Q: The target is the CRISPR-associated endoribonuclease Cas2 from Pseudomonadota.

Target sequence: MFIVITYDVRAHRTEIYKRLLLKFLTHEQNSVFAGDLTEAQYRKLRASISRIAIPDDRVLQFRAMNRHNIQASILEKNSGNGALTERSLLHHEMNALIL

Starting nanobody, numbered sequentially: QVQLVESGGGLVQAGGSLRLSCAASGYTSGIIAEGWYRQAPGKERELVAGIIIAVAGTYYADSVKGRFTISRDNAKNTVYLQMNSLKPEDTAVYYCAALRFHRGVHLYWGQGTQVTVSS

Predicted complex (target, then binder):
Amino acid sequence: MFIVITYDVRAHRTEIYKRLLLKFLTHEQNSVFAGDLTEAQYRKLRASISRIAIPDDRVLQFRAMNRHNIQASILEKNSGNGALTERSLLHHEMNALIL
Amino acid sequence: QVQLVESGGGLVQAGGSLRLSCAASGYTSGIIAEGWYRQAPGKERELVAGIIIAVAGTYYADSVKGRFTISRDNAKNTVYLQMNSLKPEDTAVYYCAALRFHRGVHLYWGQGTQVTVSS
């Protein structure tokens, strides 16, 4: 599957995310990383994000089984001890638009 | 604020073509993805095509694959939808959308442009 990830985190946390993402993906520009992952590699990536994420971290991901079918979502924690949650943007924005 | 202005809609016969444009202005830094949605009368708005700017990754709904092409001119902050082999079922209001990911998630919509395909 093809993955594009970017993050919006406090400045002192950007290096943590960069070091993590470089283990799985190629740095494209700024905070944007991309590459092809297997399902197993993607699950490892999700688990690694879950271990480092804190409240106020936001991770935007685009997932596609091919480059013509992309899903977009935000990965975030709502509490420090909570599970990493995923919120779809494309379907969510069709039904709950912020204007 | 980000403003999106669509153009290029109109009336066209089945089998014809149209090219939609969406120009973005204002605080456009941090826009990471753009797309085209459409809404036919009595139906929910659906995603038709999308593009991830940094990698030029594209998405197409199954109903438009092979007929529609999304592209972007990064210098002009303008996204295009080339619509070929148009069918009456493509009749809808087409909306441009931009996703800005900077200090939160922000989705911006254009005003929409009517596309009408006659048989």

All structures and binding effects here are inferred by computation, not observed in experiments.

What does F101Q do in the nanobody's CDR3?

A: The variant is predicted to bind more weakly. F101 lies against target strand residues T6, Y7, D8, R58, V59, L60 and I74, whereas with glutamine no reliable pose emerges. A flexible, polar amide is probably a poor substitute for a broad hydrophobic ring, though there are no new contacts to check this against.

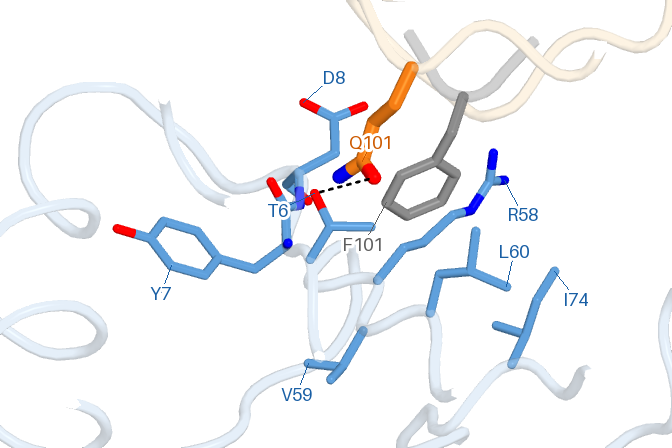
F101Q with target residues T6, Y7, D8, R58, V59, L60 and I74, showing the old side chain in gray, the new one in orange and the target in blue. Here and below, any dashes link polar atoms that lie close in one sampled model; a bond that most other predictions lack is treated as absent in the text.

Q: What about L107H, further along CDR3?

A: The modelled interaction is about as strong as before. Leucine rests on the target's L97, and histidine rests on the target's L99 instead. Trading one loop leucine for another seems an even exchange, and the starting design stays.

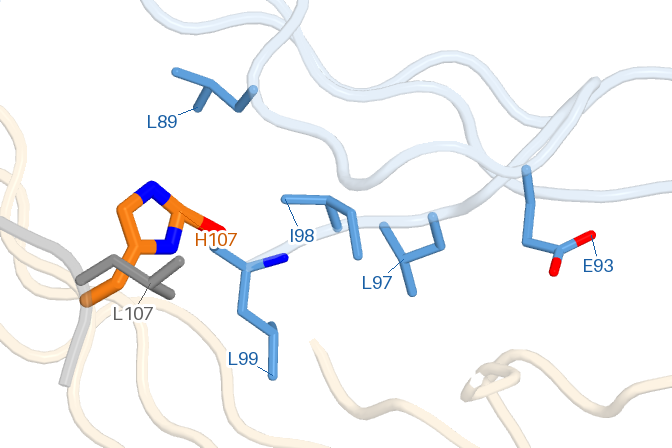
L107H with target residues L89, E93, L97, I98 and L99.

Q: How does G57F in CDR2 fare?

A: It is predicted to bind more tightly and becomes the best design so far. Glycine only grazes the target's R67 and I70, while phenylalanine settles against both and reaches the target's F2. The nanobody's framework K65 also gains a hydrogen bond to target H68. The ring probably covers nonpolar surface that glycine, lacking a side chain, leaves bare.

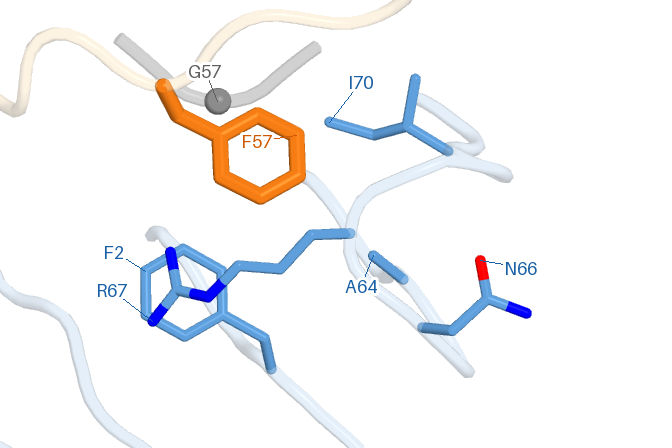
G57F with target residues F2, A64, N66, R67 and I70.

Q: With F57 in place, what comes of I51P+L107F, in CDR2 and CDR3?

A: The modelled interaction gets weaker, so neither mutation is kept. I51 has no consistent target contact, and proline merely brushes the target's L99. Position 107 moves from target L97 to A96. The whole pose shifts: nanobody I31, I32 and I53 find new contacts, but I52 loses its hold on target V4, F62 and I70. Proline, which restricts the backbone, may reshape CDR2, but the effects of the two mutations cannot be separated.

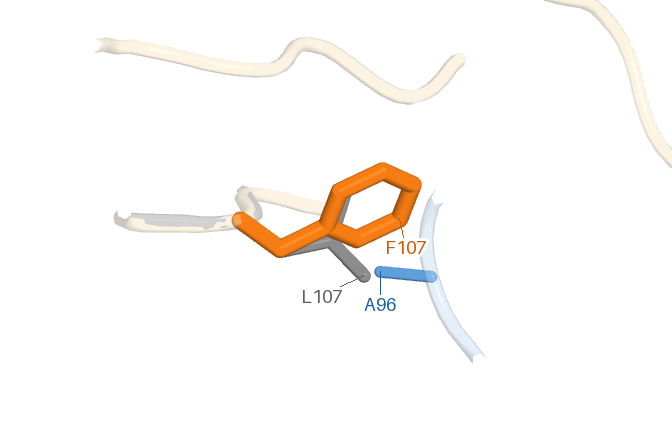
L107F near target A96, with the old binder laid onto the new pose.

Q: And A33V in CDR1?

A: This variant is predicted to bind more tightly, and V33 joins F57 in the best design so far. Alanine and valine both touch the target's F62, and the larger, branched side chain plausibly fits that ring more snugly. The contacts alone do not explain the gain, since no new partner appears and nanobody I52 loses touch with target I70.

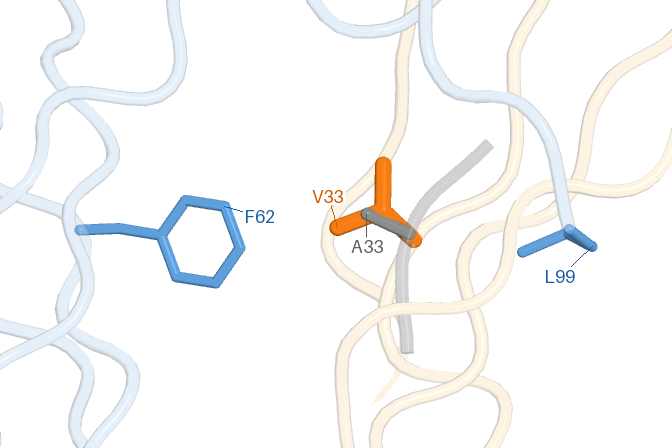
A33V with target residues F62 and L99.

Q: What happens with I52Y in CDR2?

A: The modelled interaction gets much weaker. Isoleucine sits against the target's V4 and F62; tyrosine keeps F62 but trades V4 for I70. Elsewhere, nanobody F101 loses target I74, while framework Y37 picks up target L97. This spot seems to suit a compact hydrophobic side chain better than a long ring with a polar tip, and I52 stays.

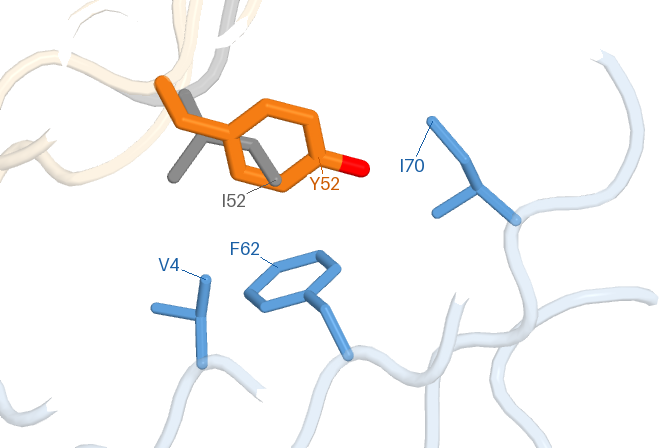
I52Y with target residues V4, F62 and I70.

Q: How about I52D+V55A, both in CDR2?

A: The pair is predicted to bind far more weakly and is discarded. In the best design so far, I52 meets target V4 and F62, and V55 meets target F2 and E28. The variant cannot be placed on the target with any certainty. Putting a charge against hydrophobic residues and trimming a nearby side chain could each be costly, and their shares are unknown.

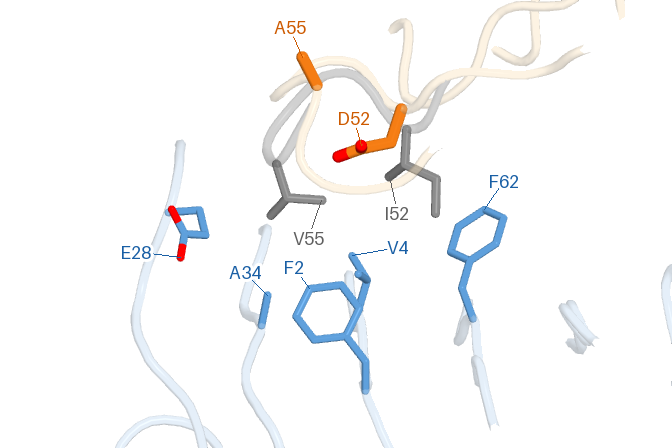
I52D+V55A laid onto the earlier design's pose, with target residues F2, V4, E28, A34 and F62.

Q: What does Y59R do at the end of CDR2?

A: Predicted binding is essentially unchanged, so it is not adopted. Tyrosine leans on the target's I70, and arginine keeps that contact, presumably through its hydrocarbon stem, while reaching the target's L99. Nanobody V33 and V55 gain contacts as K65 and V105 lose some, and these shifts may cancel.

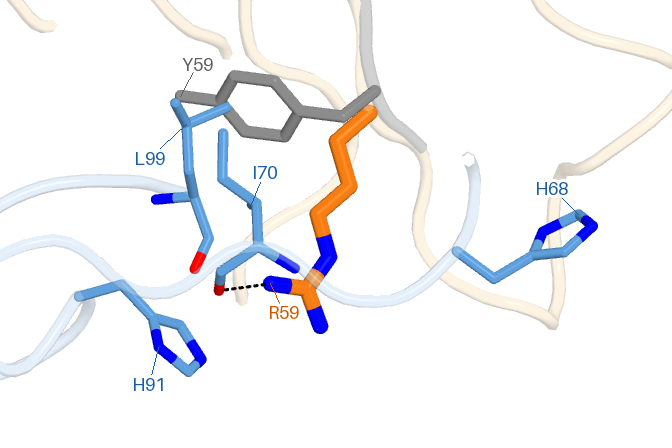
Y59R with target residues H68, I70, H91 and L99.

Q: What if position 57 changes again, with F57M?

A: The modelled interaction holds level, and F57 remains. Methionine covers the same target residues as phenylalanine now does: F2, A64 and I70. This suggests that the site rewards hydrophobic bulk without requiring a ring. Nanobody Y37 also gains contact with target L97 and hydrogen bonds to the backbone of L97 and I98, with no evident net benefit.

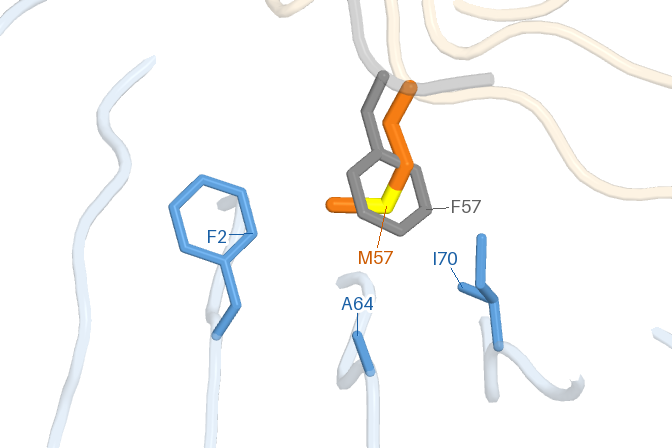
F57M with target residues F2, A64 and I70.

Q: What is the result of Y59W+R103N, in CDR2 and CDR3?

A: The modelled interaction gets stronger, and both mutations enter the best design so far. Tryptophan rests on target I70 as tyrosine does. Asparagine keeps arginine's hydrogen bond to target D8, which comes from the nanobody's backbone and so needs no particular side chain. Nanobody Y37 gains a hydrogen bond to the backbone of target A96. The broader ring may cover I70 better, but neither mutation appears alone, so neither can take the credit.

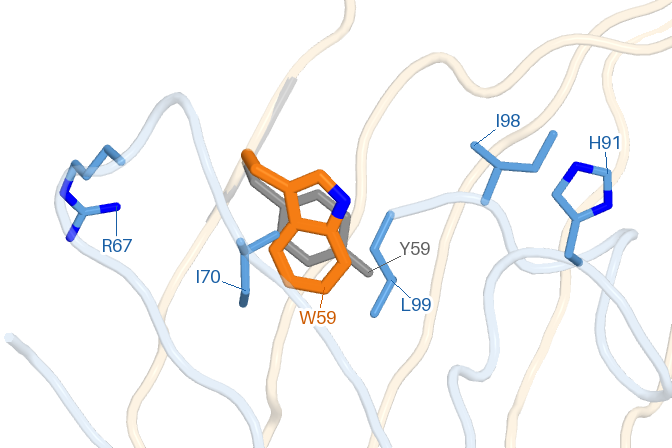
Y59W with target residues R67, I70, H91, I98 and L99.

Q: On that design, what does F101Y do?

A: It is predicted to bind much more weakly and is dropped. Tyrosine retains target T6, Y7, D8, L60 and I74, and hydrogen-bonds to the backbone of R58, but loses phenylalanine's close packing with R58 and V59. Nanobody Y37 also loses its bond to target A96, and nanobody L99 parts from target M94. The site may be too snug for an added hydroxyl, even one that finds a partner.

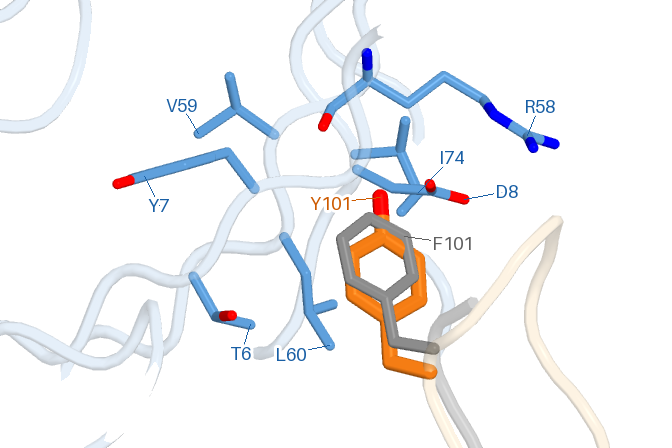
F101Y with target residues T6, Y7, D8, R58, V59, L60 and I74.

Q: And I53K in CDR2?

A: It makes no real difference to the modelled interaction, so I53 stays. Isoleucine only skims the target's Q29, and lysine has no lasting contact. Unlike its neighbour I52, this residue seems to lie at the margin of the interface, where a charge can remain in water.

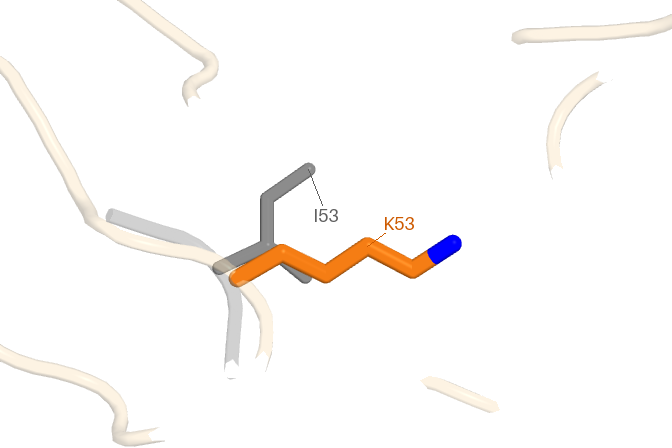
I53K, with no target residue close enough to be drawn.

Q: How does F101M compare with the best design so far?

A: Methionine is predicted to bind more weakly and is not kept. It still touches target T6, Y7, D8, R58 and L60, but gives up V59 and I74. Although it stands in for phenylalanine at position 57, here a slender, flexible chain apparently cannot fill the space that the flat ring does.

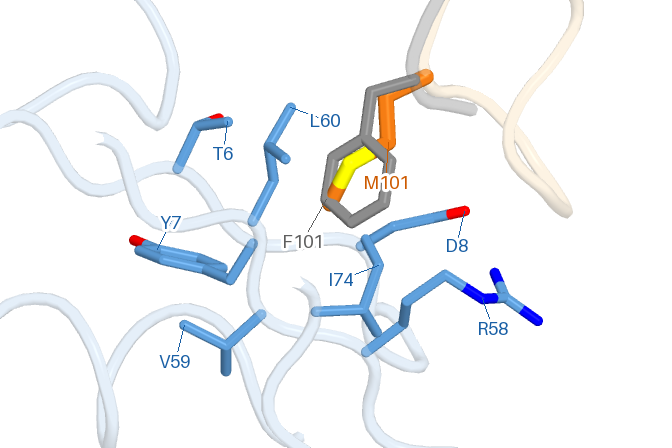
F101M with target residues T6, Y7, D8, R58, V59, L60 and I74.

Q: What about L99F in the nanobody's CDR3?

A: Predicted binding stays about the same, and leucine is retained. It contacts target M94, whereas phenylalanine lies against target L60, L89 and E93. Nanobody V105 meanwhile loses target I74. The larger side chain seems to redistribute the packing without improving it.

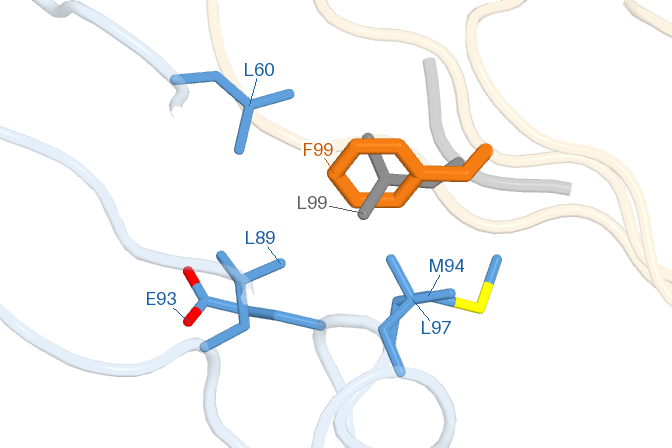
L99F with target residues L60, L89, E93, M94 and L97.

Q: What does H102R do in the same loop?

A: The modelled interaction hardly changes, so H102 stays. Histidine and arginine both make only glancing contact with the target's D8. A positive charge near an aspartate might look attractive, but no salt bridge appears.

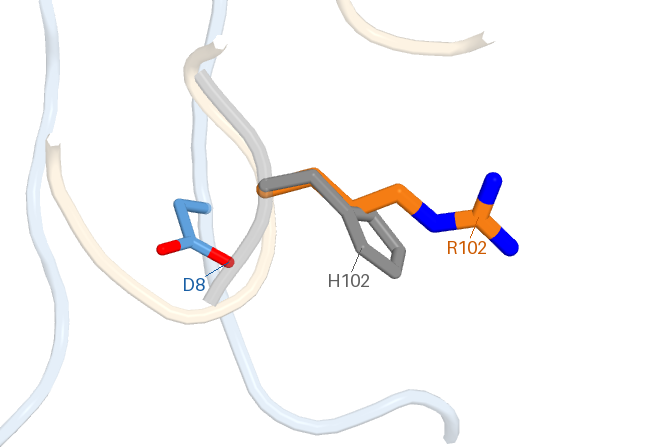
H102R with target residue D8.

Q: And F101I?

A: The modelled interaction gets weaker, and F101 is retained. Isoleucine keeps target D8 and L60 but loses T6, Y7, R58, V59 and I74, and nanobody V105 also slips away from I74. It is hydrophobic, but probably too short and branched to span the site.

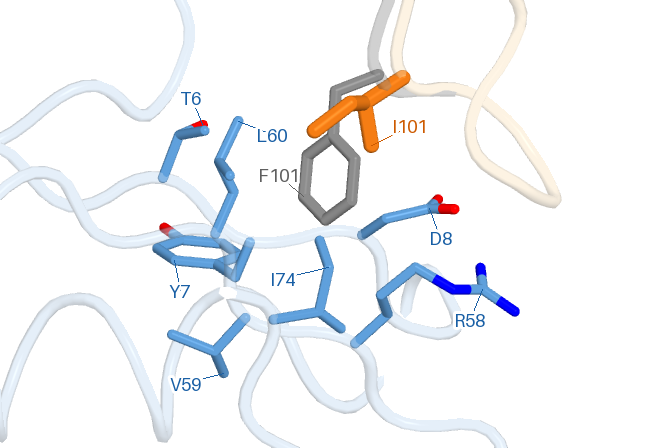
F101I with target residues T6, Y7, D8, R58, V59, L60 and I74.

Q: Which design is best overall?

A: The one carrying A33V+G57F+Y59W+R103N. It is predicted to bind far more tightly than the starting nanobody, with moderate confidence in the modelled interface.

Its sequence: QVQLVESGGGLVQAGGSLRLSCAASGYTSGIIVEGWYRQAPGKERELVAGIIIAVAFTWYADSVKGRFTISRDNAKNTVYLQMNSLKPEDTAVYYCAALRFHNGVHLYWGQGTQVTVSS

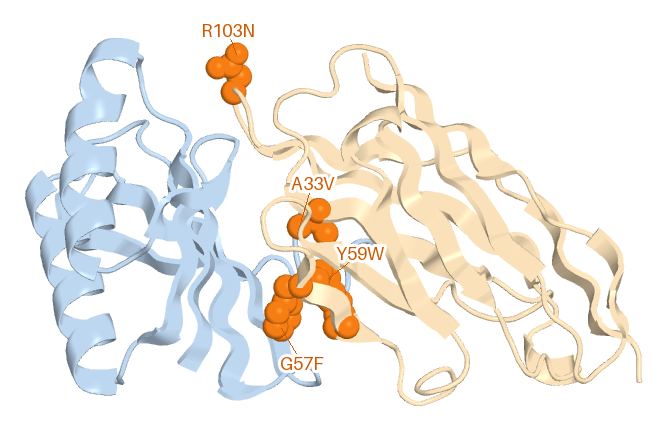
The whole final complex, with the target in pale blue, the binder in pale orange and the side chains that differ from the start as orange spheres.

Q: What does this target want from a binder?

A: The predictions favor hydrophobic side chains shaped to fit its strands. Nanobody position 101 wants phenylalanine against target T6 to D8, R58 to L60 and I74; glutamine, tyrosine, methionine and isoleucine all fall short. Position 52 suits a compact hydrophobic residue, isoleucine, against target V4 and F62, with valine at nanobody position 33 also meeting F62. Position 57 wants hydrophobic bulk, phenylalanine or methionine, over target F2, A64 and I70.

Around this core, the nanobody's backbone at 103 and 104 hydrogen-bonds to target D8, and its Y37 and K65 bond to the target's A96 backbone and H68. W59 and N103 are favored as a pair. Nanobody positions 53, 99, 102 and 107 each tolerate the single mutation tried, without gain.

The predictions argue against replacing F101, putting tyrosine at 52, and the combinations I52D+V55A and I51P+L107F. They also caution that an extra hydrogen bond may not repay disturbed hydrophobic packing.